# Tuning a minibinder against thiopurine S-methyltransferase

The target is thiopurine S-methyltransferase from Xanthomonas euvesicatoria pv. vesicatoria: MDTNFWLERWQLGHTGFHQQEVLPLLQKHWHALDLPKEARVLVPLCGKTLDMHWLAAQGHRVLGVELSPLAVTQFFDEAGLQPQRHSSAAGEHFIAGPIEIICGDAFALDASALADCTAVYDRAALVALPAELRQHYLQTVYAPLPTHCHGLLITLEYPQAEKAGPPFSVDATHVHALFDSAWQVDQLEHRDILDQEPRFRDEGVTGLSTAVYRLQGR

The starting design is a 72-residue minibinder: MKKKFKLKMSYNPDNDYLFLELRRDKDGKSIHAISHAGEFDEESRKKFVEKAYKKFGKYFSKEEIKEFIKER

Here is the predicted structure of the unmutated complex.
Amino acid sequence: MDTNFWLERWQLGHTGFHQQEVLPLLQKHWHALDLPKEARVLVPLCGKTLDMHWLAAQGHRVLGVELSPLAVTQFFDEAGLQPQRHSSAAGEHFIAGPIEIICGDAFALDASALADCTAVYDRAALVALPAELRQHYLQTVYAPLPTHCHGLLITLEYPQAEKAGPPFSVDATHVHALFDSAWQVDQLEHRDILDQEPRFRDEGVTGLSTAVYRLQGR
Amino acid sequence: MKKKFKLKMSYNPDNDYLFLELRRDKDGKSIHAISHAGEFDEESRKKFVEKAYKKFGKYFSKEEIKEFIKER
């Protein structure tokens, strides 16, 4: 992933939304993974999502990975948390209770950093990547995860010719092509959301759907 | 119609993590949120109420926040 591309998008793309929510699709589907309460959940390209607070409040340990130092510091500041900090080869680590965020490049993680993550929540990471980076992303982030790891993956679908990403359109055919060799993939929900996304409609997108997948590692 | 807000608290004693949201009724969105990590005893509860009031005080009194948290 091009580091400069992400920093530019973070600076440009996040000032327009003043309100966030814990994603309803996360709350609806998370328990289908049937995880033990000690499960550590990886959240790649986490930004400052409130979803990590929700996951921690379910009893989980949470490992976020985010390139933007601004997003990481805002995550903790906005929550009123004062994280402990330390550095590693992967980047700067911020830790408050059950939540740890590595401020660094997801492609620079080593397998030892991910070895105890028995779950993954991928809401905005896969769809943020152009197609040519997705296999490398799976090799870096998904392949090191322990056997029998479970995941919740959320994607968007739209006619790719109508809008250049990011976020990119990743349909079920692409999800299966990426994951089937090592994961059982079950689509839990597929829903038309164009009416809730005026920016896509205003750009001329004629259909927009979201999909939720349960991933079960072999 | 007047805007209404609600508090929502999620707390897990197994990992001592508390997540408190100020939610707007009309769409359920979190306008503000605050968290606490670690033991939630009387002293930390008092401090947390003060932090929550600093962020939510436009919408709820300190006593309302205190009573909401106490009921958990």

The site includes a helical stretch of the target carrying L50, H53, W54, A56, A57 and Q58. Around it lie target Q20 to V22, E78 to L81, and A96 to I99, offering a mix of nonpolar surface and backbone hydrogen-bonding groups. All structures and outcomes here are computed, not measured in an assay.

The binder meets this site mainly with three strands and their loops. N12 on strand 1 lies against target A57 and G59, Y17 and F19 on strand 2 both touch target H53, and S35 on strand 3 pairs its backbone with that of target A79. Below, residues belong to the binder unless marked as the target's.

## 1. S10E, S30T and A33P

Variant S10E, S30T, A33P has higher predicted affinity for the target than the running best, here the starting design.

In the loop before strand 3, T30 keeps serine's backbone hydrogen bond with target Q20 and, with an extra methyl group, also reaches target L50. On strand 3, P33 rests against target L50 and E78, which alanine only grazed. On strand 1, S10 brushed target A57, and the longer E10 also brushes target W54 and Q58. Better burial of the target's leucine is a plausible explanation, though no single substitution can take the credit. All three are carried forward.

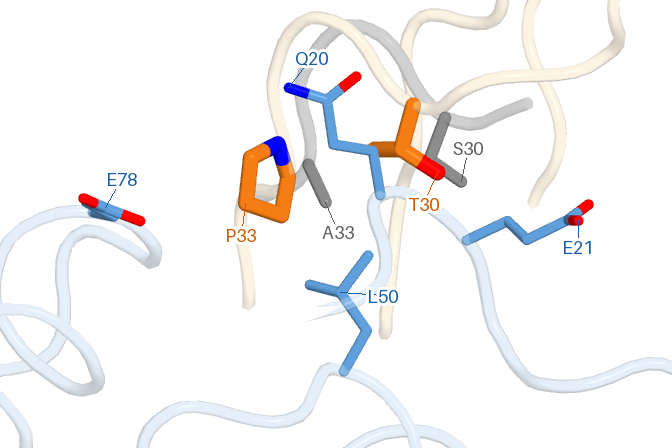
S30T and A33P are shown with old side chains in gray, new ones in orange, and target Q20, E21, L50 and E78 in blue. Each close-up shows one of several predicted models, with close polar atoms joined by dashes; the text follows the consensus of the predictions, so the two can differ.

## 2. E21Q

Set against the running best, the E21Q variant is predicted to bind slightly better.

This strand 2 position makes only glancing contact with target V22, before and after. Glutamine keeps glutamate's shape without its charge, which may suit a nonpolar neighbor. Elsewhere, N12 regains a contact with target G59 that the first candidate had lost. Q21 joins the running best.

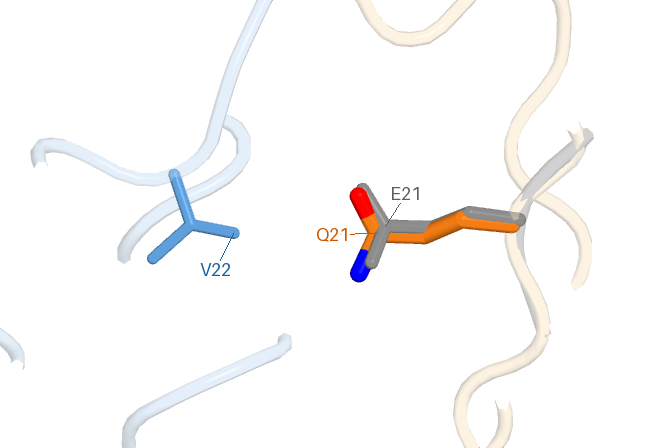
E21Q is shown beside target V22.

## 3. H32K, S35A, K46E and R72V

The binder is modified through H32K, S35A, K46E and R72V, and its predicted affinity holds steady.

Of these positions, only 35 has a lasting contact with the target. Alanine lacks the hydroxyl that bonds to target H53, but keeps the backbone pairing with target A79 and the packing against target L81. The hydroxyl therefore looks dispensable, although a new salt bridge from K29 to target E21 could mask a cost. The running best is unchanged.

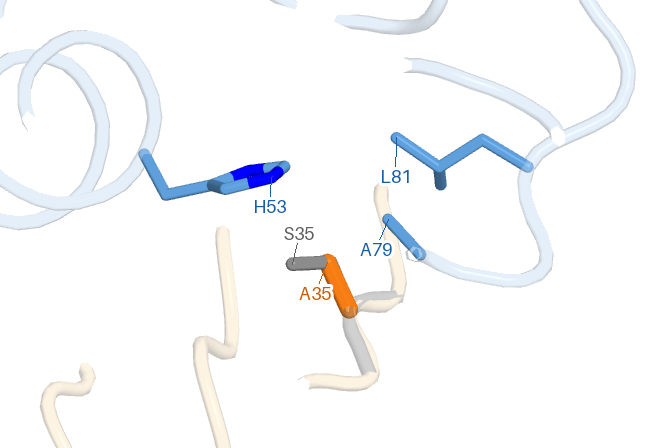
S35A is shown with target H53, A79 and L81.

## 4. N12Y, N15F and F19Y

The complex with the N12Y, N15F, F19Y variant is predicted to be far weaker than that with the running best.

N12 and the loop residue N15 normally hydrogen-bond to the target's backbone between A56 and H60, where its helix ends. Asparagine's compact amide suits that job, and a bulky ring is a poor replacement. F19 lies against target V22, H53 and W54, where an added hydroxyl might be hard to accommodate. These explanations are tentative, because the candidate cannot be placed reliably on the target and its new contacts are unknown. It is set aside.

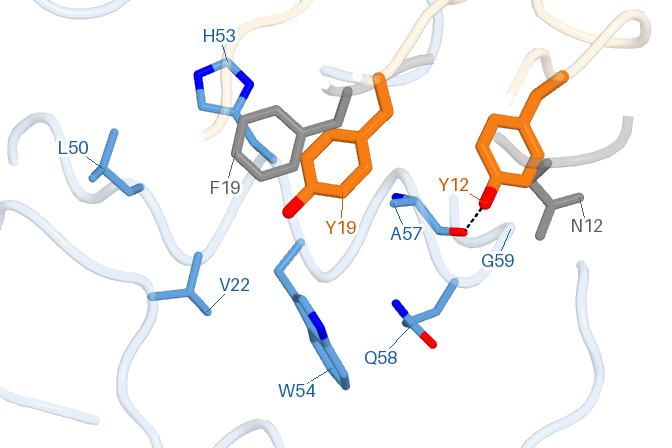
F19Y and N12Y are shown with target residues including V22, H53, W54, A57 and G59.

## 5. Y17W, F19V, S35M and A37Y

For variant Y17W, F19V, S35M, A37Y, computed affinity is far lower than for the running best.

Y17 hydrogen-bonds to target H53 and nestles among target A56, A57, P98 and I99. Tryptophan keeps only the contacts with target A57 and P98. The small V19 gives up phenylalanine's packing and just grazes target A57. On strand 3, M35 touches target H53 but loses serine's hydrogen bonds, while Y37 presses against target L81 and A96 to P98, which alanine only skimmed.

The binder also shifts, and N12 loses its bonds to the target's backbone. The added packing at 37 apparently cannot offset so much disruption, and nothing is kept.

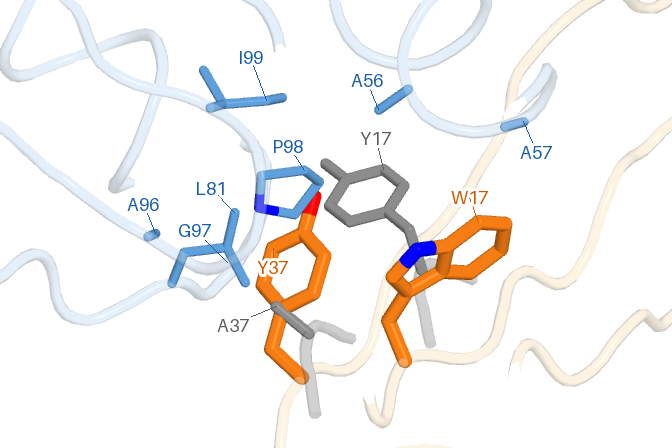
Y17W and A37Y are shown with target A56, A57, L81 and A96 to I99.

## 6. P13K, T30P, S35A and I65L

When the P13K, T30P, S35A, I65L variant is compared with the running best, its modelled binding is far inferior.

P30 still touches target Q20, but loses threonine's backbone bond to it and the contact with target L50. Proline has no backbone NH and restricts a loop's shape, making it the likeliest cause: positions 13 and 65 make no lasting target contact, and S35A, which again drops the bond to target H53, is tolerated in candidate 3. N12 and Y17 also lose contacts, while H32 gains some. The candidate is dropped.

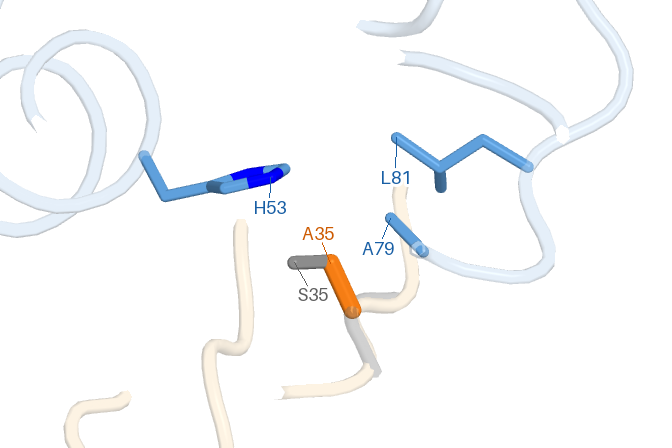
S35A is shown beside target H53, A79 and L81.

## 7. F19L, K29Q, S35L and A37N

With F19L, K29Q, S35L and A37N, the binder's predicted affinity falls far below that of the running best.

L19 still meets target H53 and W54 but no longer reaches target V22. L35 packs against target H53, A79 and L81 without making serine's hydrogen bonds. As with methionine, a larger side chain here may hold the two backbones apart. Loop residue 29 moves from target Q20 to target P24, position 37 stays marginal, and N12 again loses its bonds to the target's backbone. The cost cannot be divided among the substitutions, and none is retained.

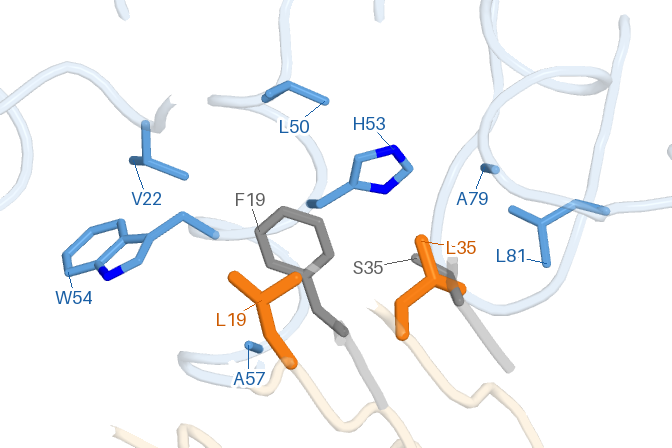
F19L and S35L are shown with target residues including V22, H53, W54, A79 and L81.

## 8. S35A, F60V and F68V

The S35A, F60V, F68V variant is expected to form a complex about as tight as the running best does.

Positions 60, in a loop, and 68, on helix 2, have no steady partner on the target in either form. A35 again loses the bond to target H53 while holding on to target A79 and L81. This supports the idea that small size and backbone pairing matter more here than the hydroxyl. The running best stands.

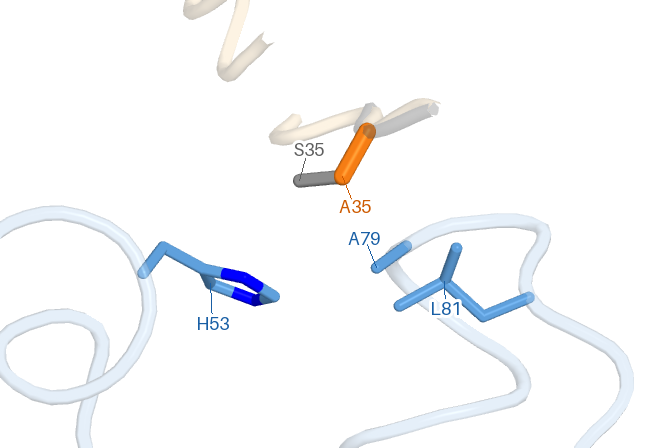
Target H53, A79 and L81 are drawn around S35A.

## 9. E39V

Variant E39V has a predicted affinity similar to that of the running best.

Neither glutamate nor valine at this loop position engages the target, which fits the indifference to losing a charge. Small packing gains and losses elsewhere bring no clear net change, and E39 stays.

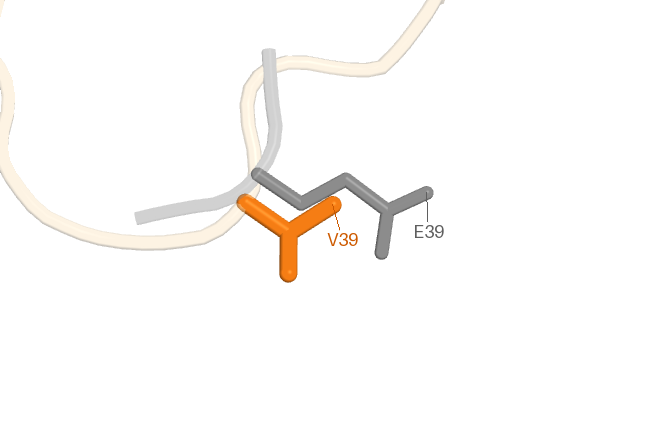
E39V is shown with no target residue close enough to draw.

## 10. D25S, I34L and K46E

The D25S, I34L, K46E variant is set against the running best, and its computed binding is slightly inferior.

On strand 3, I34 skims target A79, and its isomer leucine skims target A79 and G80. Positions 25 and 46 remain without stable target contacts. N12 and N15 slip off target G59, but that also happens without penalty in candidate 9, so the contacts do not explain this small decline. The substitutions are left behind.

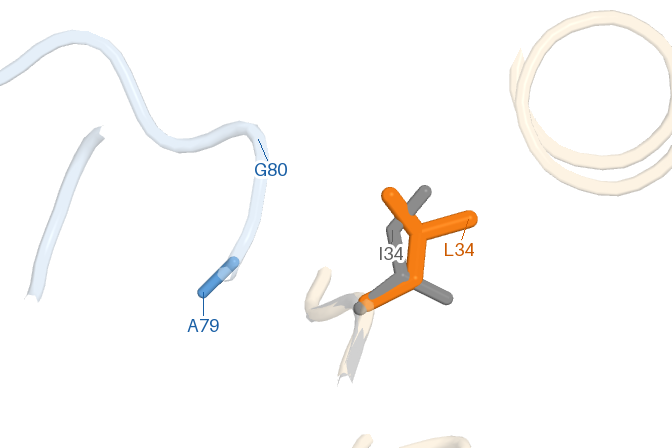
I34L is shown beside target A79 and G80.

## 11. T30H, I34W, K51N and K55R

The binder is altered through T30H, I34W, K51N and K55R, and its predicted affinity falls.

H30 pairs its backbone with target Q19 instead of Q20 and leaves target L50, while I31 takes over the pairing with target Q20. On helix 1, the shorter N51 loses lysine's bond to the backbone of target G80, whereas the long R55 preserves the one to target E78. W34 adds packing against target A79 and G80, but D14 loses its salt bridge to target K37. The rearranged loop and lost polar contacts may outweigh the added packing. The running best is retained.

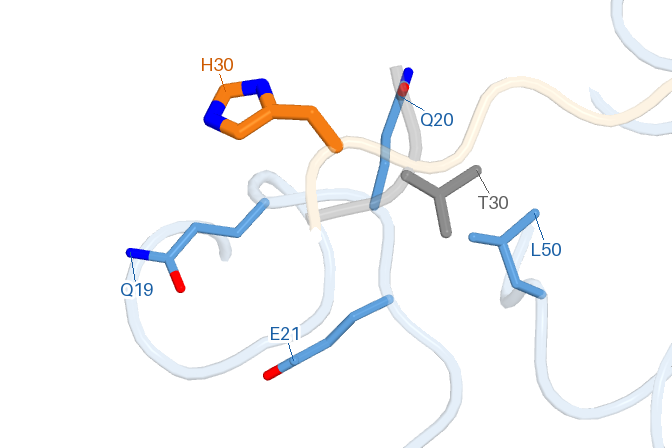
T30H is shown with target Q19, Q20, E21 and L50.

## 12. D14E, Q21W, S35A and K54E

The complex with the D14E, Q21W, S35A, K54E variant is modelled as less tight than that with the running best.

E14 preserves the loop's salt bridge to target K37, A35 behaves as before, and position 54 has no regular target partner. W21, despite its size, loses glutamine's light touch on target V22. Some contacts form elsewhere, but N12 loses its hold on target Q58 and G59, and Y17 leaves target A57. That loosening may explain the decline, though its source is not isolated. Nothing is carried forward.

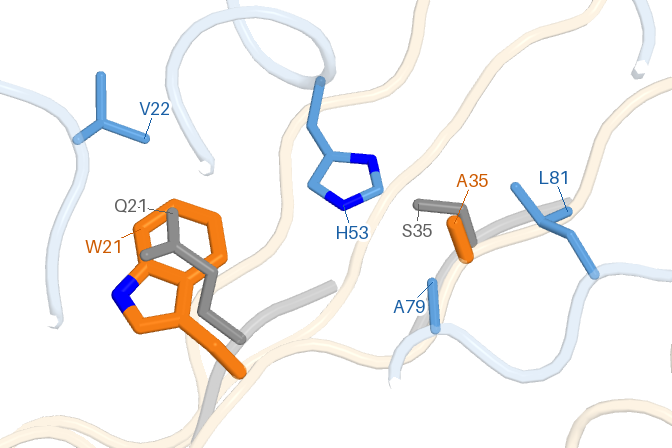
S35A and Q21W are shown with target V22, H53, A79 and L81.

## 13. E10W

Variant E10W has far lower predicted affinity than the running best.

In the running best, E10 hydrogen-bonds to target W54 and Q58. Tryptophan lies against target W54 but cannot accept hydrogen bonds as a carboxylate does. Contacts also rearrange elsewhere, with N12, Y17 and K29 each losing some packing. Here the loss traces to one substitution, probably through both its bulk and the missing bonds. E10 is kept.

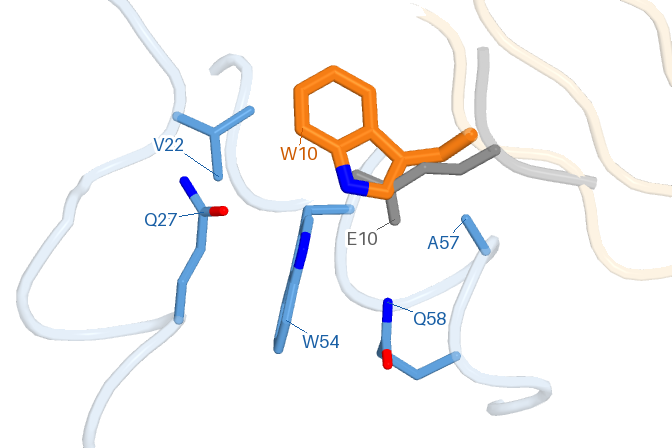
E10W is shown with target V22, Q27, W54, A57 and Q58.

## 14. S44A, K47E, F56M and R72V

Weighed against the running best, the S44A, K47E, F56M, R72V variant shows slightly superior predicted binding.

Positions 44, 47 and 56 lie on helix 1, and 72 ends the chain. None holds a contact with the target before or after, so the contacts do not explain the gain. Alanine favors helices more than serine does, but an effect through the binder's fold is only a guess. All four substitutions are carried forward.

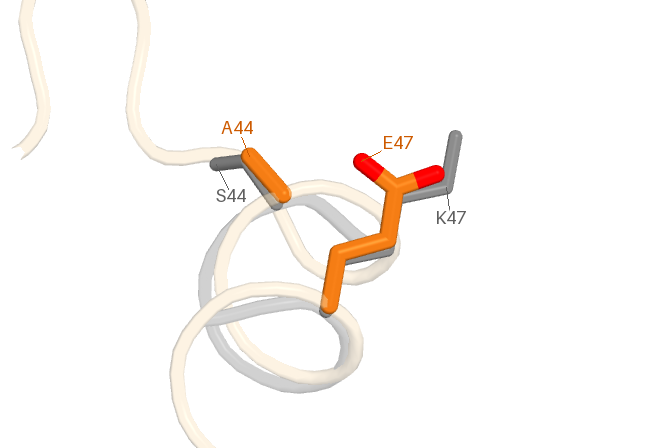
S44A and K47E are shown with no target residue near enough to draw.

## The resulting design

Candidate 14 is the best overall, combining S10E, E21Q, S30T, A33P, S44A, K47E, F56M and R72V. It is predicted to bind far better than the starting design, and its interface is modelled with confidence.

Its sequence is: MKKKFKLKMEYNPDNDYLFLQLRRDKDGKTIHPISHAGEFDEEARKEFVEKAYKKMGKYFSKEEIKEFIKEV

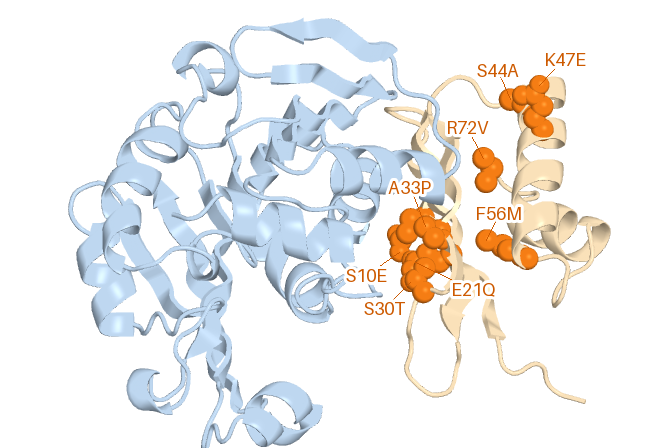
The whole final complex is shown with the target in pale blue, the binder in pale orange, and side chains that differ from the start as orange spheres.

## What this target wants from a binder

The predictions favor an aromatic center with precise polar contacts around it. Y17 bonds to target H53 and spans the surface from target A56 and A57 to P98 and I99, while F19 covers target V22, H53 and W54. Asparagines at 12 and 15 bond to the target's backbone at the end of that helix. Replacements at these four positions fare badly, though all are tested in groups. Beside target W54, position 10 strongly favors glutamate over tryptophan, and position 21 slightly favors glutamine over glutamate.

The favored designs also pair their backbone with the target's at two points. At 30, threonine pairs with target Q20 and joins P33 against target L50. At 35, a small serine or alanine allows pairing with target A79. Long, basic side chains at 51 and 55 reach the backbone of target G80 and E78.

The predictions argue against proline or histidine at 30, large side chains at 35, aromatic rings at 12 and 15, and smaller aliphatic residues at 19. On this surface, extra bulk tends to lower predicted affinity when it comes at the expense of hydrogen bonds to the target's backbone.